An aspartate that closes a strongly acidic stretch of sequence, running out of a helix and into a loop, is the landmark of this site on a bacterial virulence protein. The binder is an antibody Fv.

Target: MNSEHEIVLYQVDNTNICVSVYYKDETFWLSQKVMAELFDCSTDNISLHLKNIFHEEELDETATTEIFSVVQREGTRDVTRKVKCYNLDAIIAVGYRVNSKKATRFRRMHLKRK

Starting design: VH: DVQLQESGPGLVKPSQSLSLTCSVTGYDEYFVYRDNWIRQFPGNKLEWMGYIGFSGTRIYNPSLKNRVSITRDTSKNQFFLKLNSVTAEDTARYYCTRRVARPLYWGQGTLVTVSA VL: DIVMTQSQKFMSTSVGDRVSITCKASQNINDKLAWYQQKPGQSPKLLIYSASSRQTGVPDRFTGSGSGTDFTLTINNMKSEDLADYFCQQSNSFPYTFGAGTKLELK

Here is the predicted structure of the unmutated complex.
């Protein structure tokens, strides 16, 4: 039984990298750690970009951020943890700020679909 | 380079619905945006009515008590305001705006009068 | 709703003056405060976002300061084109709310 969201594997275009994403409310939600994997950069880099995005009023933090409850197996028990996640708007905004090959490919894919 | 233009009827009768269109033209380097409706009453008071974000998230001012609906047609680069059950107190100049990374674009505003 | 109070509805000033317009929030809004300028017959124009950051194209004689609940827009070396209505707006909490405005007038 799924909780209030689904975990979906997303393959980054032309790479061997797949990331787990939460799917809820017809949009995708990623933690900072998953965004760091997606864009091949540090979590500190992601955190800095998010801080700037919200400081510059590019996005509204409350409308693009949500806390998810995730069940994780630790040893023989399931443990519920809270993970702060960011929706597609925030993911795309971070993608426009990160300077890496994966972020560049992400931006090209997004622009082509426009 | 982005330009916004409001359009719609300037006169609406009480108890009917107000419908406005915001047409967006020009090139935008960013795809992520928030499209707002803001109105200005006689006497210059400003009220934020709500927005629709890139991913379709809609946030409305609760003072409008579910009378407001903001929608869009991305294929035409347009977004829309619908305000139900209007009264004379809804008479105002209605602006559409688009917030993109740092730039905030405003339309010129359109006056809507609610009168019998 | 967060109430934004601009206690000065009108301010008389002269060209060349330093003018300070105040805005007070009914609760902490961190630095989520914007200042707008509106001239007769025009739409509002964003001057300052995030309390102190100038929007592109805004002259450096406009400065914003403050955090928490008390905010100030300062115009140094006032010019005749700066005669307008000035509004503050918070974006810390929904709904976004505006102050009632401060109108700058010539003495």
């Amino acid at each position: 039984m799924n909780s209030e969201h689904e975990i979906v594997l997303y393959q980054v275009d032309n790479t061997n990298i797949c990331v787990s994403v939460y799917y809820k409310d017809e949009t995708f939600w990623l933690s900072q750690k998953v965004m760091a994997e997606l864009f091949d950069c540090s979590t500190d880099n992601i955190s800095l970009h998010l801080k700037n995005i919200f400081h510059e009023e590019e996005l509204d933090e409350t409308a693009t951020t949500e806390i998810f409850s995730v069940v994780q197996r630790e040893g023989t028990r399931d443990v519920t943890r809270k993970v702060k996640c960011y929706n597609l708007d925030a993911i795309i905004a971070v993608g426009y700020r990160v300077n890496s090959k994966k972020a560049t490919r992400f931006r090209r894919m997004h622009l082509k679909r426009k | 380079d982005v330009q916004l233009q409001e359009s719609g009827p300037g006169l609406v009768k009480p108890s009917q619905s107000l419908s406005l269109t915001c047409s967006v033209t020009g090139y935008d380097e960013y795809f992520v945006y928030r499209d707002n409706w803001i109105r200005q009453f006689p006497g210059n008071k400003l009220e934020w009515m709500g927005y629709i974000g890139f991913s379709g998230t809609r946030i409305y001012n609760p003072s409008l008590k579910n009378r407001v609906s903001i929608t869009r047609d991305t294929s035409k680069n347009q977004f829309f305001l619908k305000l139900n059950s209007v009264t004379a107190e809804d008479t105002a100049r209605y602006y559409c705006t688009r917030r993109v990374a740092r730039p905030l674009y405003w339309g010129q505003g359109t006056l809507v009068t609610v009168s019998a | 709703d967060i109430v934004m109070t601009q206690s000065q509805k009108f301010m008389s000033t002269s060209v060349g003056d330093r003018v300070s317009i105040t805005c007070k929030a009914s609760q902490n809004i961190n630095d989520k405060l914007a200042w707008y300028q509106q001239k007769p017959g025009q739409s509002p124009k964003l001057l300052i976002y995030s309390a102190s950051s100038r929007q592109t194209g805004v002259p450096d004689r406009f400065t914003g300061s403050g955090s928490g609940t008390d905010f100030t827009l300062t115009i140094n070396n006032m010019k005749s084109e700066d005669l307008a209505d000035y509004f503050c707006q918070q974006s810390n909490s929904f709904p976004y709310t505006f102050g009632a405005g401060t109108k700058l007038e010539l003495k």

Structures are computed, and every statement about binding rests on a prediction rather than a measurement. Numbering is sequential along each chain, and binder residues are marked VH or VL.

## Round 1

VL F94->L is expected to enhance affinity and gives the new working design. In CDR-L3, phenylalanine packs against target D60, the landmark aspartate, and A63; leucine keeps only D60. Elsewhere, VH S55 engages target L88 and D89 more, while VL K32 and S50 lose hydrogen bonds to the target backbone. This trade doesn't clearly explain the gain.

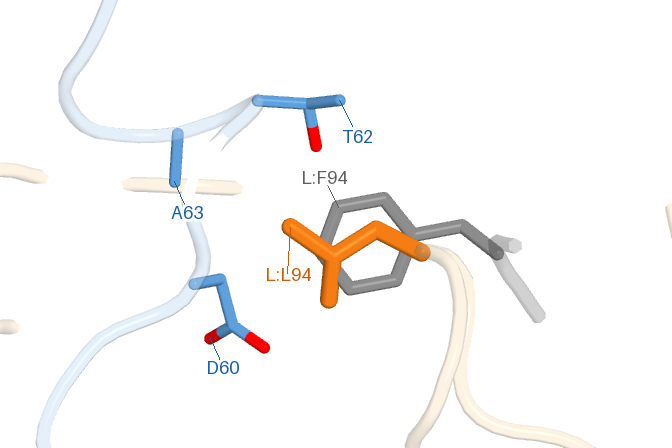
VL F94->L near target D60 and A63, with the old side chain gray, the new one orange and target residues blue. Only one of the repeated predictions is pictured each time, with dashes for its possible hydrogen bonds; only those that persist from model to model count as bonds in the text.

## Round 2

With VH A101->K, affinity is expected to rise, so the lysine is carried forward. The CDR-H3 alanine only grazes target E56 and E57, whereas lysine forms a salt bridge with E56 and packs against E58. Reaching these acids apparently outweighs the like charge of nearby target R97.

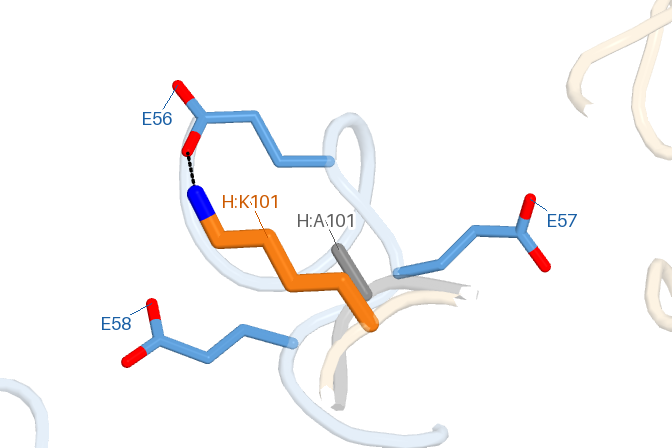
VH A101->K beside target E56, E57 and E58.

## Round 3

VH F31->M + VH S55->N is expected to leave affinity about the same, and neither is kept. In CDR-H1, methionine takes over phenylalanine's packing on target Y96. In CDR-H2, asparagine still hydrogen bonds to target D89 but gives up serine's backbone-mediated bonds and its contact with L88.

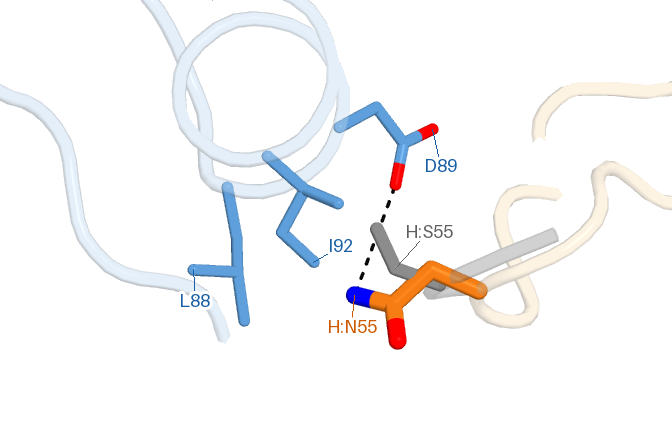
VH S55->N near target L88, D89 and I92.

## Round 4

No real change in affinity is predicted for VH V32->T + VL S50->N, so the working design stands. In CDR-H1, valine packs on target E58 and L59; threonine swaps L59 for A93 and adds a hydrogen bond to E58. VH S55 loses bonds to target D89, perhaps offsetting that. Both serine and asparagine at VL 50 merely brush target E57.

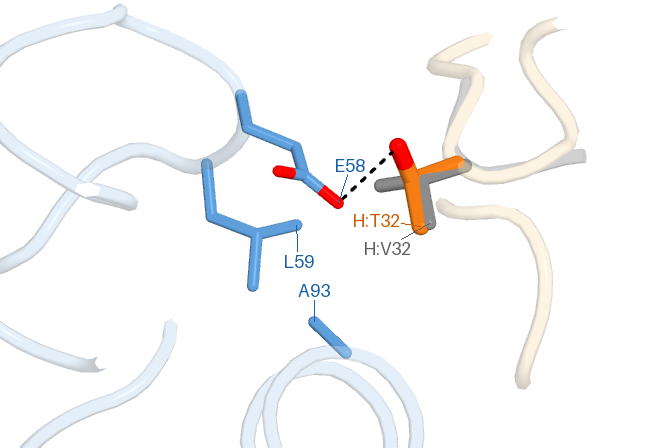
VH V32->T among target E58, L59 and A93.

## Round 5

VH R99->K is expected to make little difference to affinity, and arginine stays. Either residue forms a salt bridge from CDR-H3 to target E57, suggesting that charge matters more here than shape.

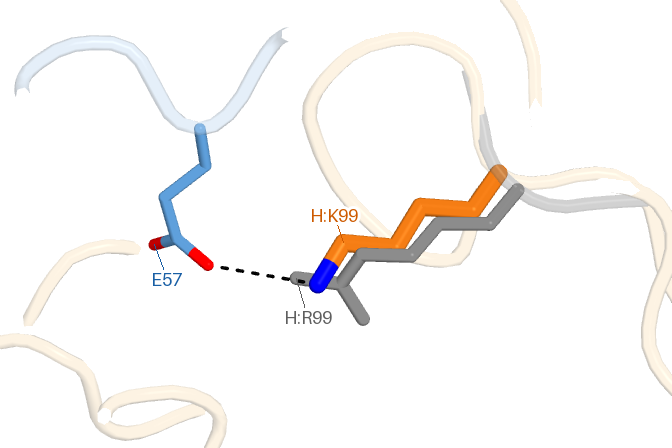
VH R99->K facing target E57.

## Round 6

VH Y51->L is expected to reduce affinity and is dropped. The CDR-H2 tyrosine hydrogen bonds to target D60 and packs against it, while leucine, shorter and without a hydroxyl, hardly reaches A63. VH R34 also loses its salt bridge to D60, so the likely cost is a poorly held aspartate.

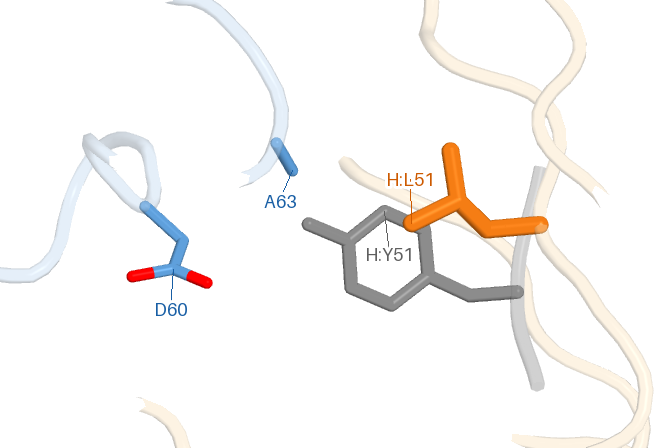
VH Y51->L near target D60 and A63.

## Round 7

For VL S50->A + VL Y96->H, the prediction is lower affinity, and both are set aside. Alanine loses serine's faint contact with target E57. In CDR-L3, histidine preserves tyrosine's hydrogen bond to target D60 but not its packing. That looks the greater loss, though the pair doesn't separate the effects.

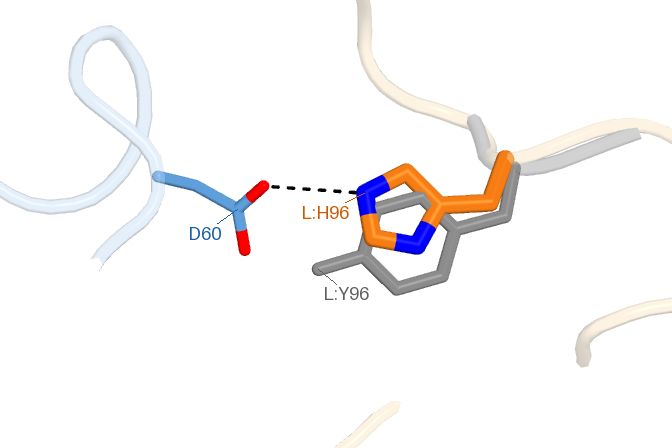
VL Y96->H beside target D60.

## Round 8

VH G53->L + VL L94->F leaves expected affinity roughly level and isn't adopted. Leucine in CDR-H2 packs on target D89, which glycine scarcely meets, and phenylalanine regains target A63. Meanwhile, VH R34 loses contacts with target E58 and L59. Since this also undoes round 1, opposing effects may be cancelling.

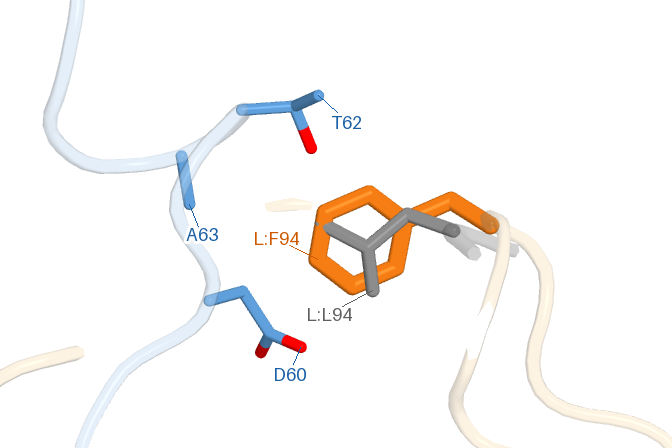
VL L94->F near target D60, T62 and A63.

## Round 9

VH G53->Q + VH K101->L is expected to reduce affinity, so the working design holds. Unlike glycine, glutamine hydrogen bonds to target D89 and the A63 backbone. Leucine retains lysine's packing on target E58 but cannot form the E56 salt bridge. Losing that charge is a plausible cause, given round 2, but glutamine may contribute.

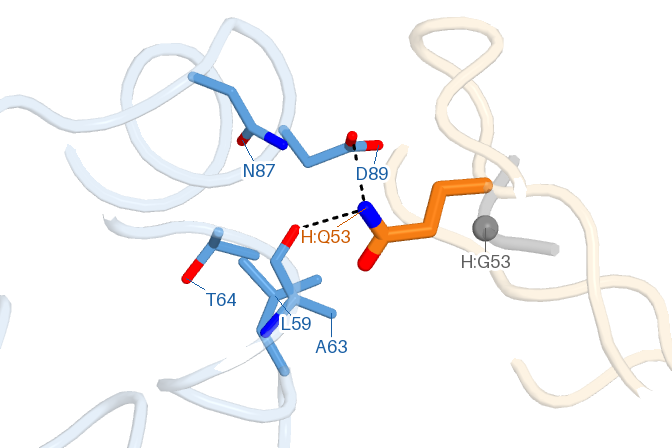
VH G53->Q near target A63, N87 and D89.

## Round 10

A large drop in affinity is expected from VH F54->W + VH S55->N, and the pair is discarded. Beforehand, these CDR-H2 neighbours pack on target L88, D89 and I92, with serine hydrogen bonding to D89. Afterwards the model cannot place the binder reliably, so there are no new contacts to interpret.

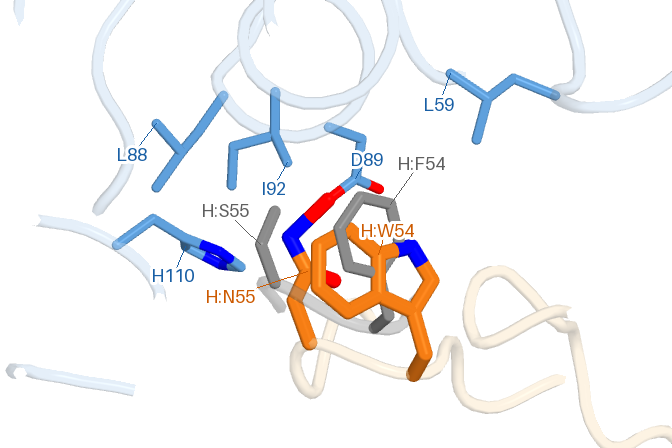
VH F54->W + VH S55->N, with target L88, D89, I92 and H110.

## Round 11

On its own, VH F54->W is expected to reduce affinity, and phenylalanine stays. Tryptophan keeps target I92 but trades D89 for H110, and VH S55 loses a bond to the D89 backbone. The larger ring probably fits this helix less well. The deeper fall in round 10 suggests that asparagine compounds the problem.

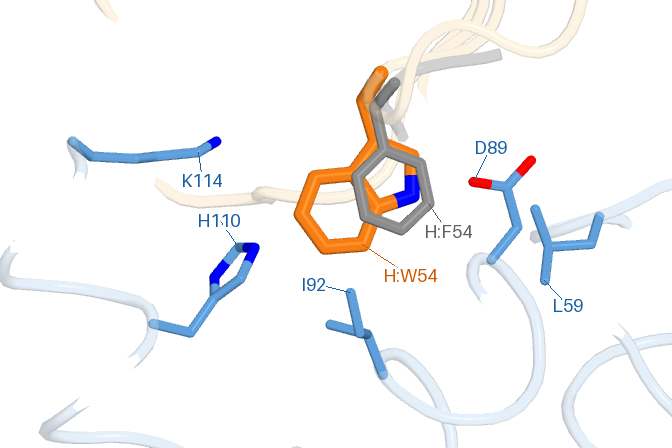
VH F54->W near target D89, I92 and H110.

## Round 12

VL Y96->D is expected to reduce affinity sharply and is rejected. Tyrosine's hydrogen bond and packing with target D60 vanish, and aspartate finds no lasting contact. It is likely both too short and repelled by the acidic loop.

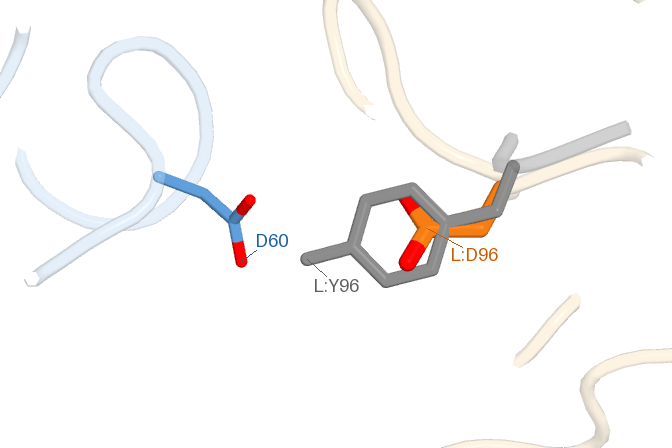
VL Y96->D with target D60.

## Round 13

Together, VH V32->I + VH S55->T are expected to enhance affinity, and both join the working design. Isoleucine keeps valine's contacts with target E58 and L59 and adds A93. Threonine has fewer hydrogen bonds than serine but retains one to target D89, packing on it and L88. VH F31 also picks up target I92. Each replacement adds one carbon, so snugger packing is a reasonable inference, though neither can be credited alone.

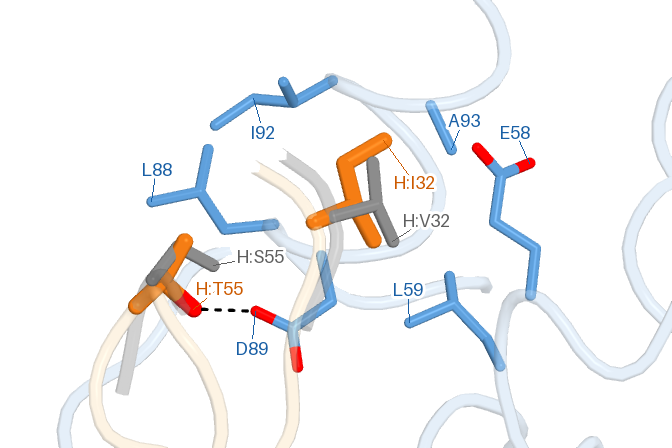
VH V32->I + VH S55->T near target L59, L88, D89 and A93.

## Round 14

Affinity is expected to fall with VL Y96->R, so tyrosine remains. Arginine forms a salt bridge with target D60, but the ring's packing is gone, as are contacts from VH T57 to target N87 and VL K32 to target H55. Complementary charge seems not to make up for tyrosine's fit.

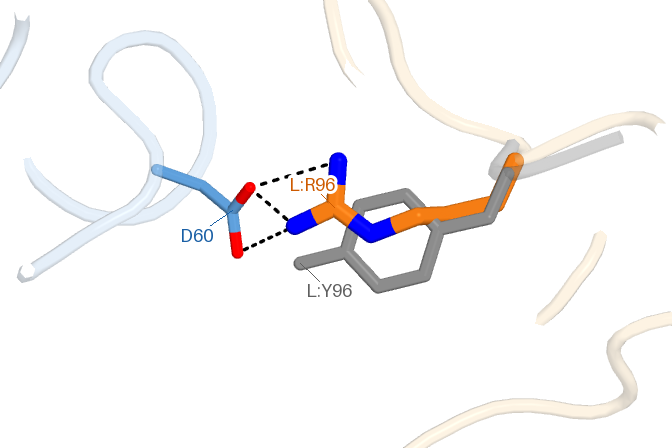
VL Y96->R facing target D60.

## Round 15

VL K32->R + VL Y96->R is expected to reduce affinity, and neither is retained. In CDR-L1, arginine keeps lysine's packing on target H55 and E57, moves its backbone hydrogen bond from target F54 to H55, and adds an E57 salt bridge. VL R96 again bridges to target D60 without packing, which, given round 14, may account for the loss.

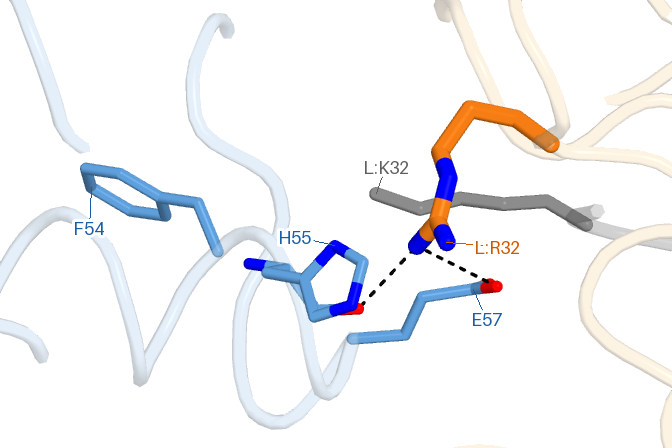
VL K32->R near target F54, H55 and E57.

## What the predictions favor

The best design carries VL F94->L + VH A101->K + VH V32->I + VH S55->T. Its expected affinity is far above the starting design's, although the modelled interface is only moderately confident.

Final design: VH: DVQLQESGPGLVKPSQSLSLTCSVTGYDEYFIYRDNWIRQFPGNKLEWMGYIGFTGTRIYNPSLKNRVSITRDTSKNQFFLKLNSVTAEDTARYYCTRRVKRPLYWGQGTLVTVSA VL: DIVMTQSQKFMSTSVGDRVSITCKASQNINDKLAWYQQKPGQSPKLLIYSASSRQTGVPDRFTGSGSGTDFTLTINNMKSEDLADYFCQQSNSLPYTFGAGTKLELK

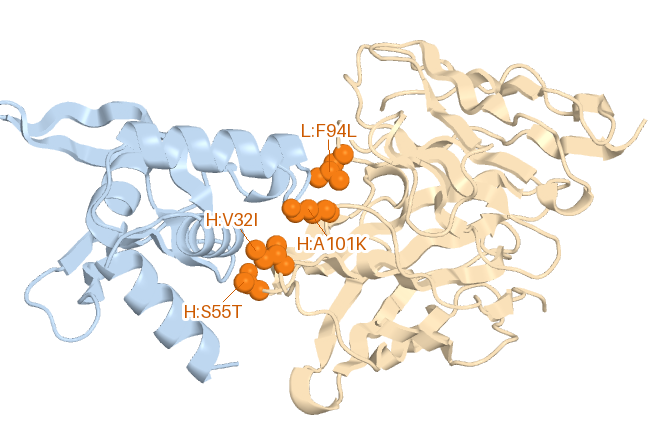
The final complex, target pale blue and binder pale orange, with side chains that differ from the start as orange spheres.

The predictions favor tyrosines at VH 51 and VL 96 that both hydrogen bond to and pack against target D60, supported by a salt bridge from VH R34 and packing from VL L94. Target E56 and E57 suit positive charges: lysine at VH 101, and arginine or lysine at VH 99. Around target L59 and the helix bearing L88, D89, I92 and A93, the preference is for phenylalanine at VH 54 and, as a pair, isoleucine at VH 32 with threonine at VH 55.

They argue against tryptophan at VH 54 and against giving up either tyrosine, even for a salt bridge. Above all, avoid aspartate at VL 96, facing target D60, and the pairing of VH W54 with VH N55.